# Side-chain choices in a minibinder for roundabout-like 2

The target is putative roundabout-like 2 from Decapoda, and the sequence used here may be a single domain of it.

Target sequence: MIRDIVTCKALPPFPLTPLSPSRWPGEGREPRITEHPTNWTVPRNDPVTLNCGTEGRPEPVITWYKDGVPVKPSPHRFILPTGSLFFLKVTQSKKENDAGIYWCVSTNRLGSARSQNASLQIAFLRDDFRTSPTGTRVVAGERAELECSPPRGHPEPLVLWMKDGNKLPLDHRVYVGEGGKLILTETLQTDEGSYTCVASNLVGTRFSEPAILAVQGKEKAF

Starting minibinder, 66 residues: QRRRRSRRARREMLEILEALAARVPMSPALRRRLERLMREIEDASDHDIGRLKRRLRQFLRLLAEQ

Co-folded model of the target and the binder:
């Protein structure tokens, strides 16, 4: 006759000072974002990379979102081994618009982490000036204005002026006013010449048709 | 500080080219251009980084057009 013997083993008393856990190989860590994406404005068809750095154990998987929707991979847009989102060319068409708000999410079995938002905007600069300067005649000492409204663009183009093919020095008497117009508060005979409005942003530079400023002397009213 | 930024820029360019080589089919001519560009980036001085970024951009345009 065999008796089954159940032995109850006494548990050791708990230590008075618990051992602190130490970091060791194989210990899991929830993901964190080590490098966040930043804002970009790029011309259409240009490449760009939205950075996303992460760490965690097990190694996290990075996914990307655009305007709340997962980003679909394509031949011109994919996730690099480091987790960054690479665009071979930034696209804006009827079917596809890469402009928007992006973020990455890093995930492993222990949790997930989300990056900050990063905007991707598409830069452009149209060819045609909305208003070009036109030829103007003034009497020396009088105020002169040459109009210029630059082409539509994003970012808004910077306006400057050229005279006779050279950059026009600006001062208190000769300056650029609202909307890009050139203002000469008191004209001099030496102000006579050919003026061109120049508009530029990161996409390129546009030149207006030149406009002649003719300056008539006061002395000869006859 | 310039050396740190240059090493990072170099590493990023190489990662892009390595990913393209693995994922994007390309002609033998484009593959040779890719391999030359990778070698030049590996050997580049800190002063060359701007020029090599421009060459990478030119290559990306050729690849996007194939």
């Amino acid at each position: 006759m065999i008796r089954d013997i159940v032995t109850c083993k006494a548990l050791p008393p708990f230590p008075l000072t618990p051992l602190s856990p130490s970091r060791w190989p194989g210990e899991g860590r929830e993901p964190r974002i080590t490098e966040h994406p930043t804002n970009w404005t790029v011309p259409r068809n240009d490449p760009v990379t939205l950075n996303c750095g992460t760490e965690g154990r097990p190694e996290p998987v990075i996914t990307w979102y655009k305007d709340g929707v997962p980003v679909k991979p394509s031949p011109h847009r994919f996730i690099l081994p480091t987790g960054s989102l690479f665009f071979l060319k930034v696209t804006q068409s009827k079917k596809e618009n890469d402009a928007g708000i992006y973020w990455c999410v890093s995930t492993n079995r222990l949790g997930s982490a989300r990056s900050q938002n990063a905007s991707l905007q598409i830069a452009f600069l149209r060819d045609d000036f909305r208003t070009s300067p036109t030829g103007t005649r003034v009497v020396a000492g009088e105020r002169a204005e040459l109009e210029c409204s630059p082409p539509r663009g994003h970012p808004e183009p910077l306006v400057l002026w050229m005279k006779d093919g050279n950059k026009l020095p600006l001062d208190h008497r000769v300056y650029v006013g609202e909307g890009g117009k050139l203002i000469l508060t008191e004209t001099l005979q030496t102000d006579e010449g050919s003026y061109t409005c120049v508009a530029s942003n990161l996409v390129g530079t546009r030149f207006s048709e030149p406009a002649i400023l003719a300056v008539q002397g006061k002395e000869k009213a006859f | 500080q310039r050396r740190r930024r240059s090493r990072r820029a170099r590493r990023e360019m190489l990662e892009i080219l390595e990913a393209l080589a693995a994922r994007v089919p390309m002609s033998p001519a484009l593959r040779r251009r890719l391999e030359r560009l990778m070698r030049e980036i590996e050997d580049a001085s800190d002063h060359d980084i701007g020029r090599l970024k421009r060459r990478l951009r030119q290559f990306l345009r050729l690849l996007a057009e194939q």

The site spans strands and loops of the target. Phe78, Leu80, Phe86, Leu88 and Pro47 offer a hydrophobic surface, accompanied by polar residues such as Thr49 and Asn51 and by the charged Glu35, Asp46 and Lys89.

The starting binder meets this site with helices 1 and 3. Binder Ile16 rests on target Phe86, binder Leu60 lies against target Pro47, Phe86 and Leu88, and binder Arg8 forms a salt bridge with target Glu35. All structures and outcomes here come from computation, and none from experiment. Each variant is made from the best design so far and compared with it.

## Helix 3 and the region around target Phe78

Q: Binder Asp46, in helix 3, has no lasting contact with the target. What follows from leucine in place of Asp46?

A: The variant scores about level with the starting design and is not kept. Leucine also fails to engage the target, so its hydrophobic surface probably has nothing there to cover.

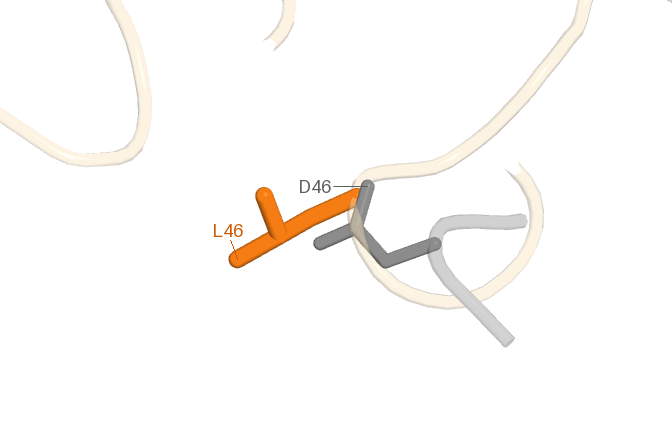
Leucine in place of binder Asp46, with the old side chain gray and the new one orange; target residues, blue in close-ups, are too distant to appear here. The close-ups each come from a single predicted structure, whose polar contacts are dashed; some don't hold up in repeat predictions, and the text doesn't count them.

Q: Binder Arg23, in helix 1, leans on target Phe78. How does valine in place of Arg23 fare?

A: The calculation disfavors it, and arginine stays. Valine loses the contact, probably because its short, branched side chain cannot reach the ring as arginine does.

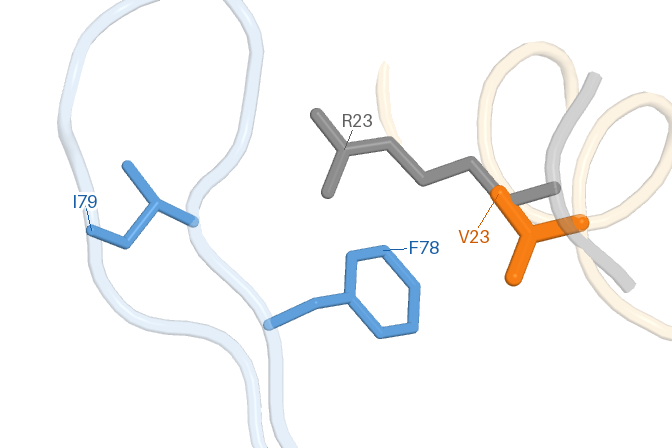
Valine in place of binder Arg23, with target Phe78 and Ile79.

Q: Binder Val24, in a loop, grazes target Pro75 and Phe78. What does isoleucine in place of Val24 do?

A: Predicted affinity is essentially unchanged, so valine remains. Isoleucine brushes target Pro75 and Leu88, apparently exchanging one marginal contact for another.

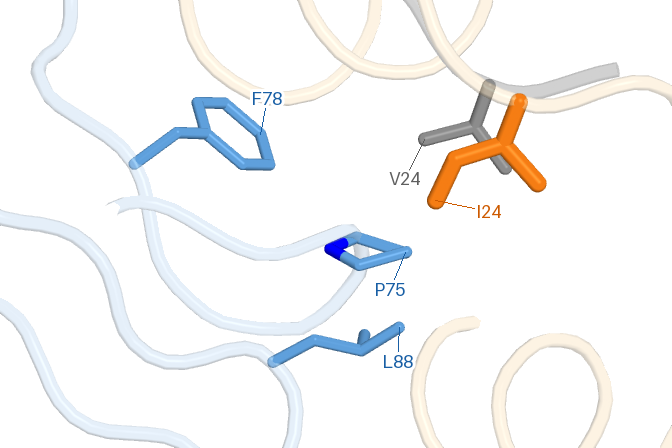
Isoleucine in place of binder Val24, with target Pro75, Phe78 and Leu88.

## The hydrophobic surface and its neighboring charges

Q: Binder Arg61, in helix 3, forms a salt bridge with target Asp46. What is the effect of lysine in place of Arg61?

A: By the model, this variant is more likely to bind, and it becomes the best design so far. Lysine keeps the same salt bridge. Its smaller charged group may fit more easily, though the contacts alone do not explain the gain.

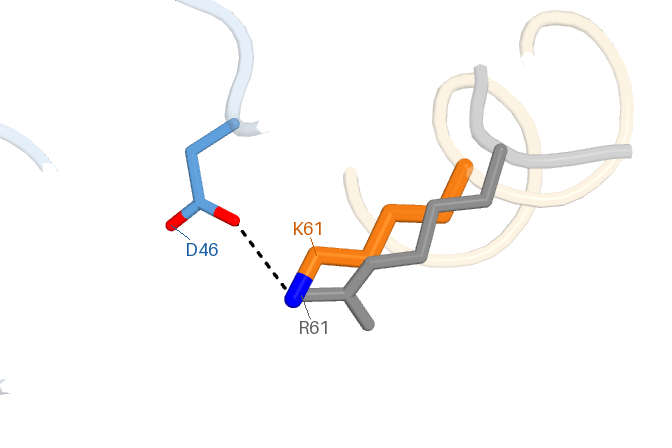
Lysine in place of binder Arg61, with target Asp46.

Q: Binder Ala19, in helix 1, sits against target Phe78. What happens with arginine in place of Ala19?

A: The variant scores far below the best design so far and is dropped. The model cannot place it reliably on the target. A likely reason is that a space suited to a methyl group cannot hold a long, charged side chain.

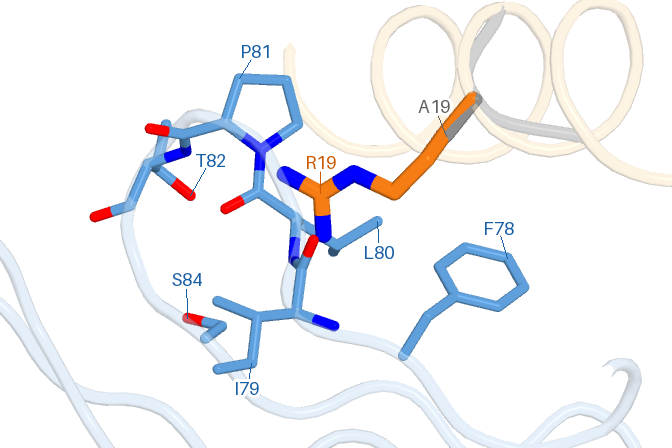
Arginine in place of binder Ala19, overlaid on the earlier design's pose, with target residues including Phe78, Ile79 and Leu80.

Q: Binder Ala64, in helix 3, touches target Leu88 and Lys89. How does phenylalanine in place of Ala64 compare?

A: It is expected to reduce affinity sharply, so alanine stays. No dependable bound arrangement emerges. Although a ring can pack well against leucine, the helix probably lies too close to the target to admit one.

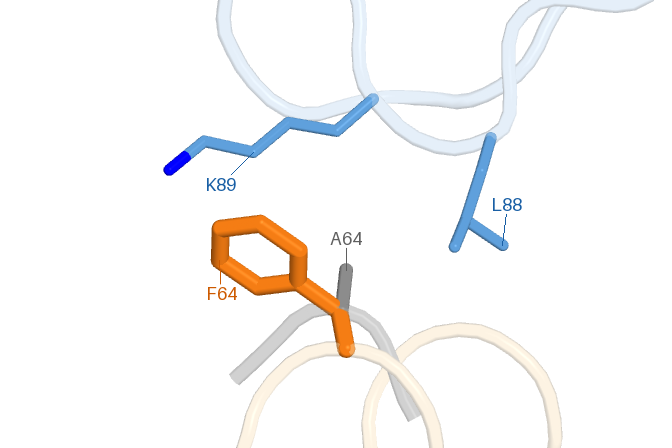
Phenylalanine in place of binder Ala64, with target Leu88 and Lys89.

Q: Binder Arg57, in helix 3, pairs its charge with target Asp46 and rests on target Pro47. What comes of phenylalanine in place of Arg57?

A: The calculation favors this substitution, which is carried forward with Lys61. The salt bridge at position 57 is lost, but the ring lies against target Asp46 and Pro47, and binder Lys61 gains a hydrogen bond to the backbone of target Asn45. Aromatic rings often stack well on proline, and these gains plausibly outweigh the lost charge pair.

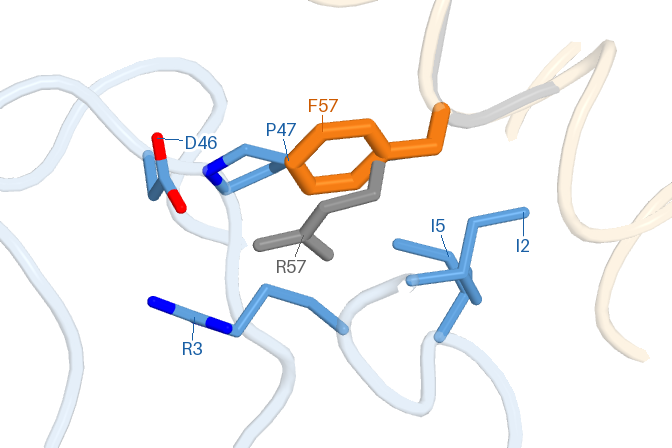
Phenylalanine in place of binder Arg57, with the old binder overlaid on the new pose and target residues including Asp46 and Pro47.

Q: Binder Leu63, in helix 3, contacts target Leu88. What does the model make of aspartate in place of Leu63?

A: It judges the variant much less likely to bind, and leucine is retained. The binder's placement becomes uncertain. Aspartate presumably removes hydrophobic packing while putting a charge where it is costly to shed water.

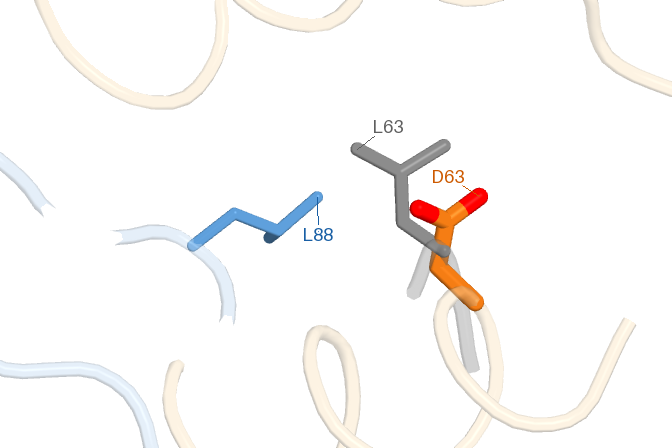
Aspartate in place of binder Leu63, with target Leu88.

## Along helices 1 and 3

Q: Binder Arg54, in helix 3, has no regular partner on the target. What results from isoleucine in place of Arg54?

A: The two designs score about alike, and arginine stays. Isoleucine finds no partner either, suggesting that this position contributes little to the interface.

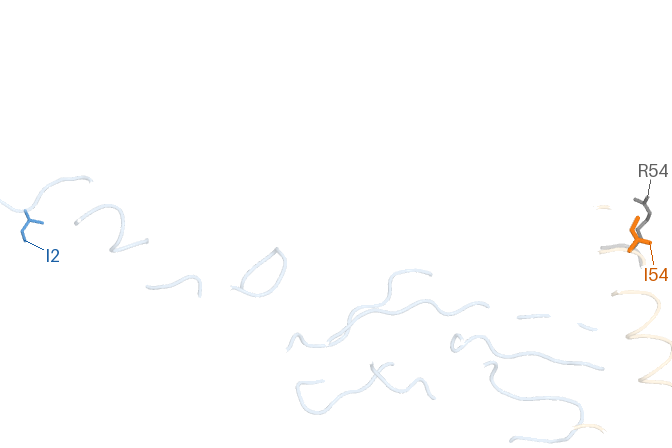
Isoleucine in place of binder Arg54, with target Ile2.

Q: Binder Glu12, in helix 1, makes no consistent target contact. How does tyrosine in place of Glu12 perform?

A: It scores below the best design so far and is set aside. Yet tyrosine both touches target Thr49 and hydrogen-bonds to it. Accommodating the large ring may cost more than these contacts return, so a new contact need not mean a better design.

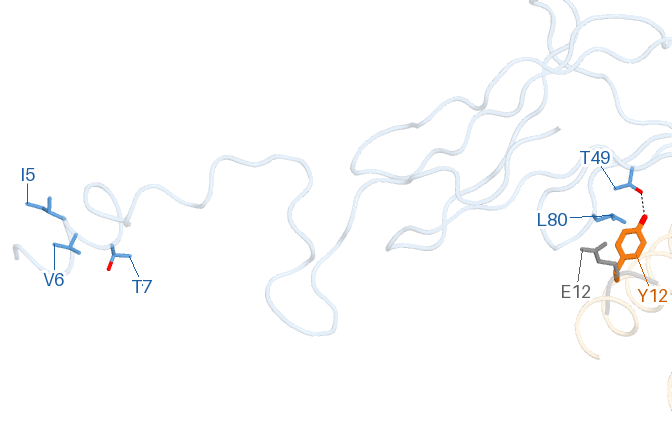
Tyrosine in place of binder Glu12, with target residues including Thr49 and Leu80.

Q: Binder Leu20, in helix 1, lies against target Phe78. What follows from phenylalanine in place of Leu20?

A: The calculation strongly disfavors the variant, leaving leucine in place. It yields no trustworthy bound structure. Both residues are hydrophobic, so the likely problem is shape: a broad, rigid ring may not fit where leucine does.

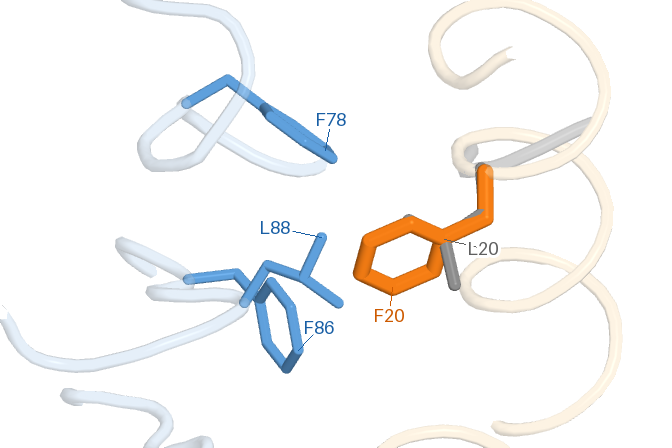
Phenylalanine in place of binder Leu20, with target Phe78, Phe86 and Leu88.

## Positions near the target's N-terminal segment

Q: Binder Ala9, in helix 1, has no persistent contact with the target. What does arginine in place of Ala9 bring?

A: The substitution is expected to reduce affinity and is not adopted. Arginine gains no stable contact, so the interface offers no direct explanation. Another positive charge might strain this arginine-rich stretch of helix.

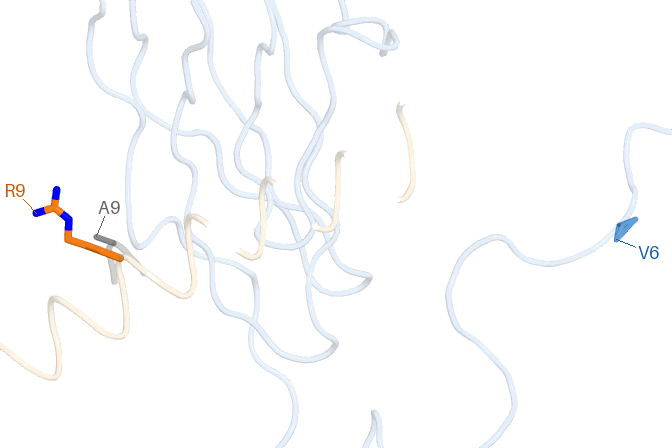
Arginine in place of binder Ala9, with target Val6.

Q: At that same noncontacting binder position, what about tyrosine in place of Ala9?

A: By the model, the variant is less likely to bind, and alanine remains. Tyrosine also forms no lasting contact. Since a charged and an uncharged replacement both lose ground, alanine's small size or strong helix preference is a more plausible common reason than charge.

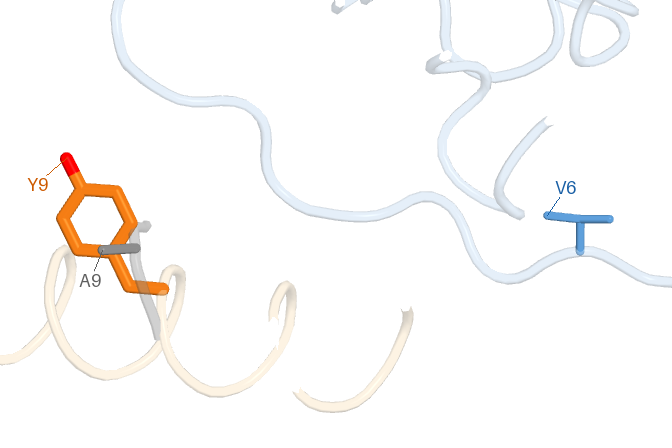
Tyrosine in place of binder Ala9, with target Val6.

Q: Binder Leu56, in helix 3, does not consistently touch the target. How does isoleucine in place of Leu56 fare?

A: It scores far below the best design so far and is discarded. Isoleucine makes no sustained contact either, leaving the loss unexplained by target contacts. Branching next to the backbone may disturb the helix or the binder's internal packing.

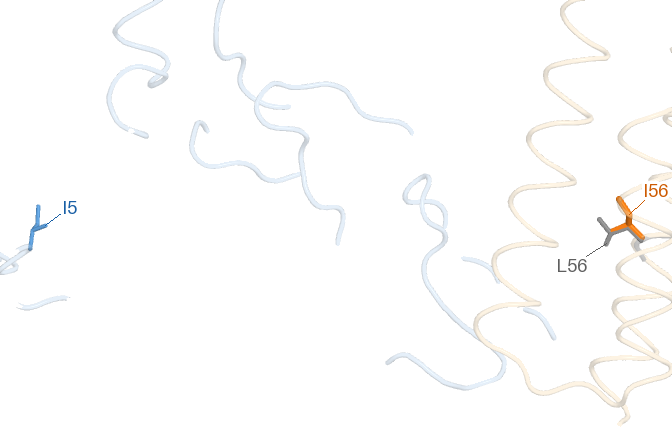
Isoleucine in place of binder Leu56, with target Ile5.

Q: Binder Arg54 still lacks a target partner. What happens when its charge is reversed, with glutamate in place of Arg54?

A: The calculation has no clear preference, and arginine is kept. Glutamate does not engage the target. With positive, hydrophobic and negative side chains scoring similarly, this position probably faces solvent.

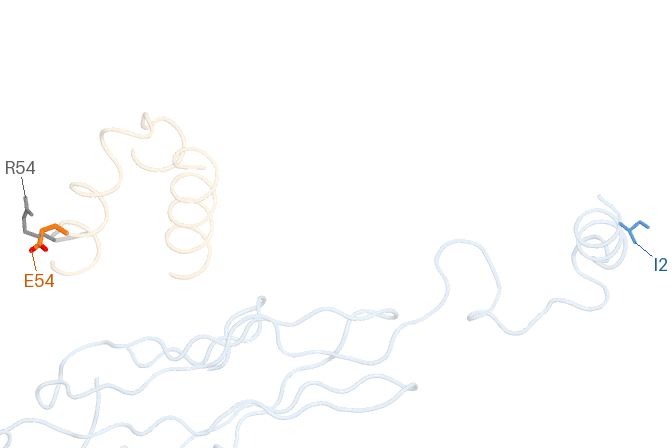
Glutamate in place of binder Arg54, with target Ile2.

Q: Binder Glu12 remains without a stable target contact. What is the effect of glutamine in place of Glu12?

A: This substitution is expected to enhance affinity, and it is kept. Glutamine forms a hydrogen bond with target Asn51. Its neutral amide can both donate and accept hydrogen bonds at about glutamate's size. Tyrosine also removes the charge yet scores lower, so size and bonding geometry probably matter here.

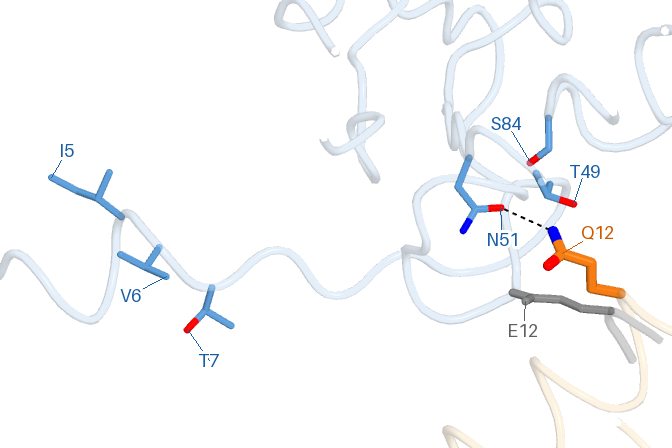
Glutamine in place of binder Glu12, with target residues including Thr49, Asn51 and Ser84.

## The whole interface

The overall best design has glutamine in place of Glu12, phenylalanine in place of Arg57 and lysine in place of Arg61. It scores far above the starting design, and its interface is predicted with confidence.

Final sequence: QRRRRSRRARRQMLEILEALAARVPMSPALRRRLERLMREIEDASDHDIGRLKRRLFQFLKLLAEQ

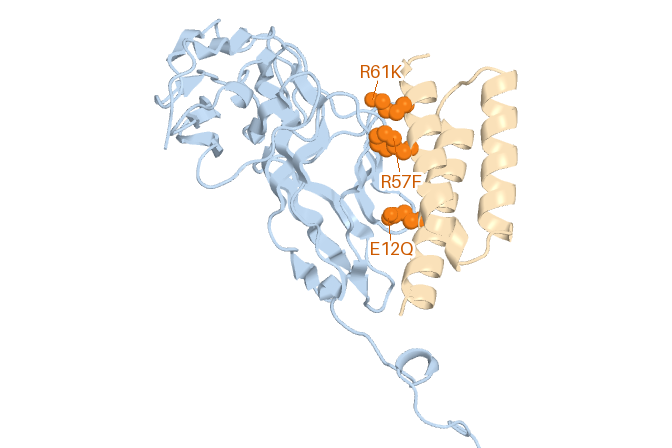
The final complex, with the target pale blue, the binder pale orange and the side chains that differ from the start as orange spheres.

On binder helix 1, the predictions favor a small Ala19, an aliphatic Leu20 and a long Arg23 against target Phe78, plus an amide at position 12 for target Asn51. Three untested binder residues also contribute contacts: Arg8 pairs with target Glu35, Ile16 covers target Leu80 and Phe86, and Glu15 lies along target Leu80 to Thr82, hydrogen-bonding to the threonine.

On helix 3, they favor an aromatic ring at position 57 against target Asp46 and Pro47, and lysine at 61 for target Asp46 and the backbone of Asn45. Binder Leu60, also untested, and Leu63 supply hydrophobic contact around target Leu88, while the small binder Ala64 meets target Lys89.

The predictions argue against bulky replacements at binder positions 9, 12, 19, 20 and 64, shortening Arg23 to valine, and a negative charge at 63. Binder positions 46 and 54 tolerate the substitutions tried, but Leu56 is best kept: a residue can matter greatly to predicted binding without steadily touching the target.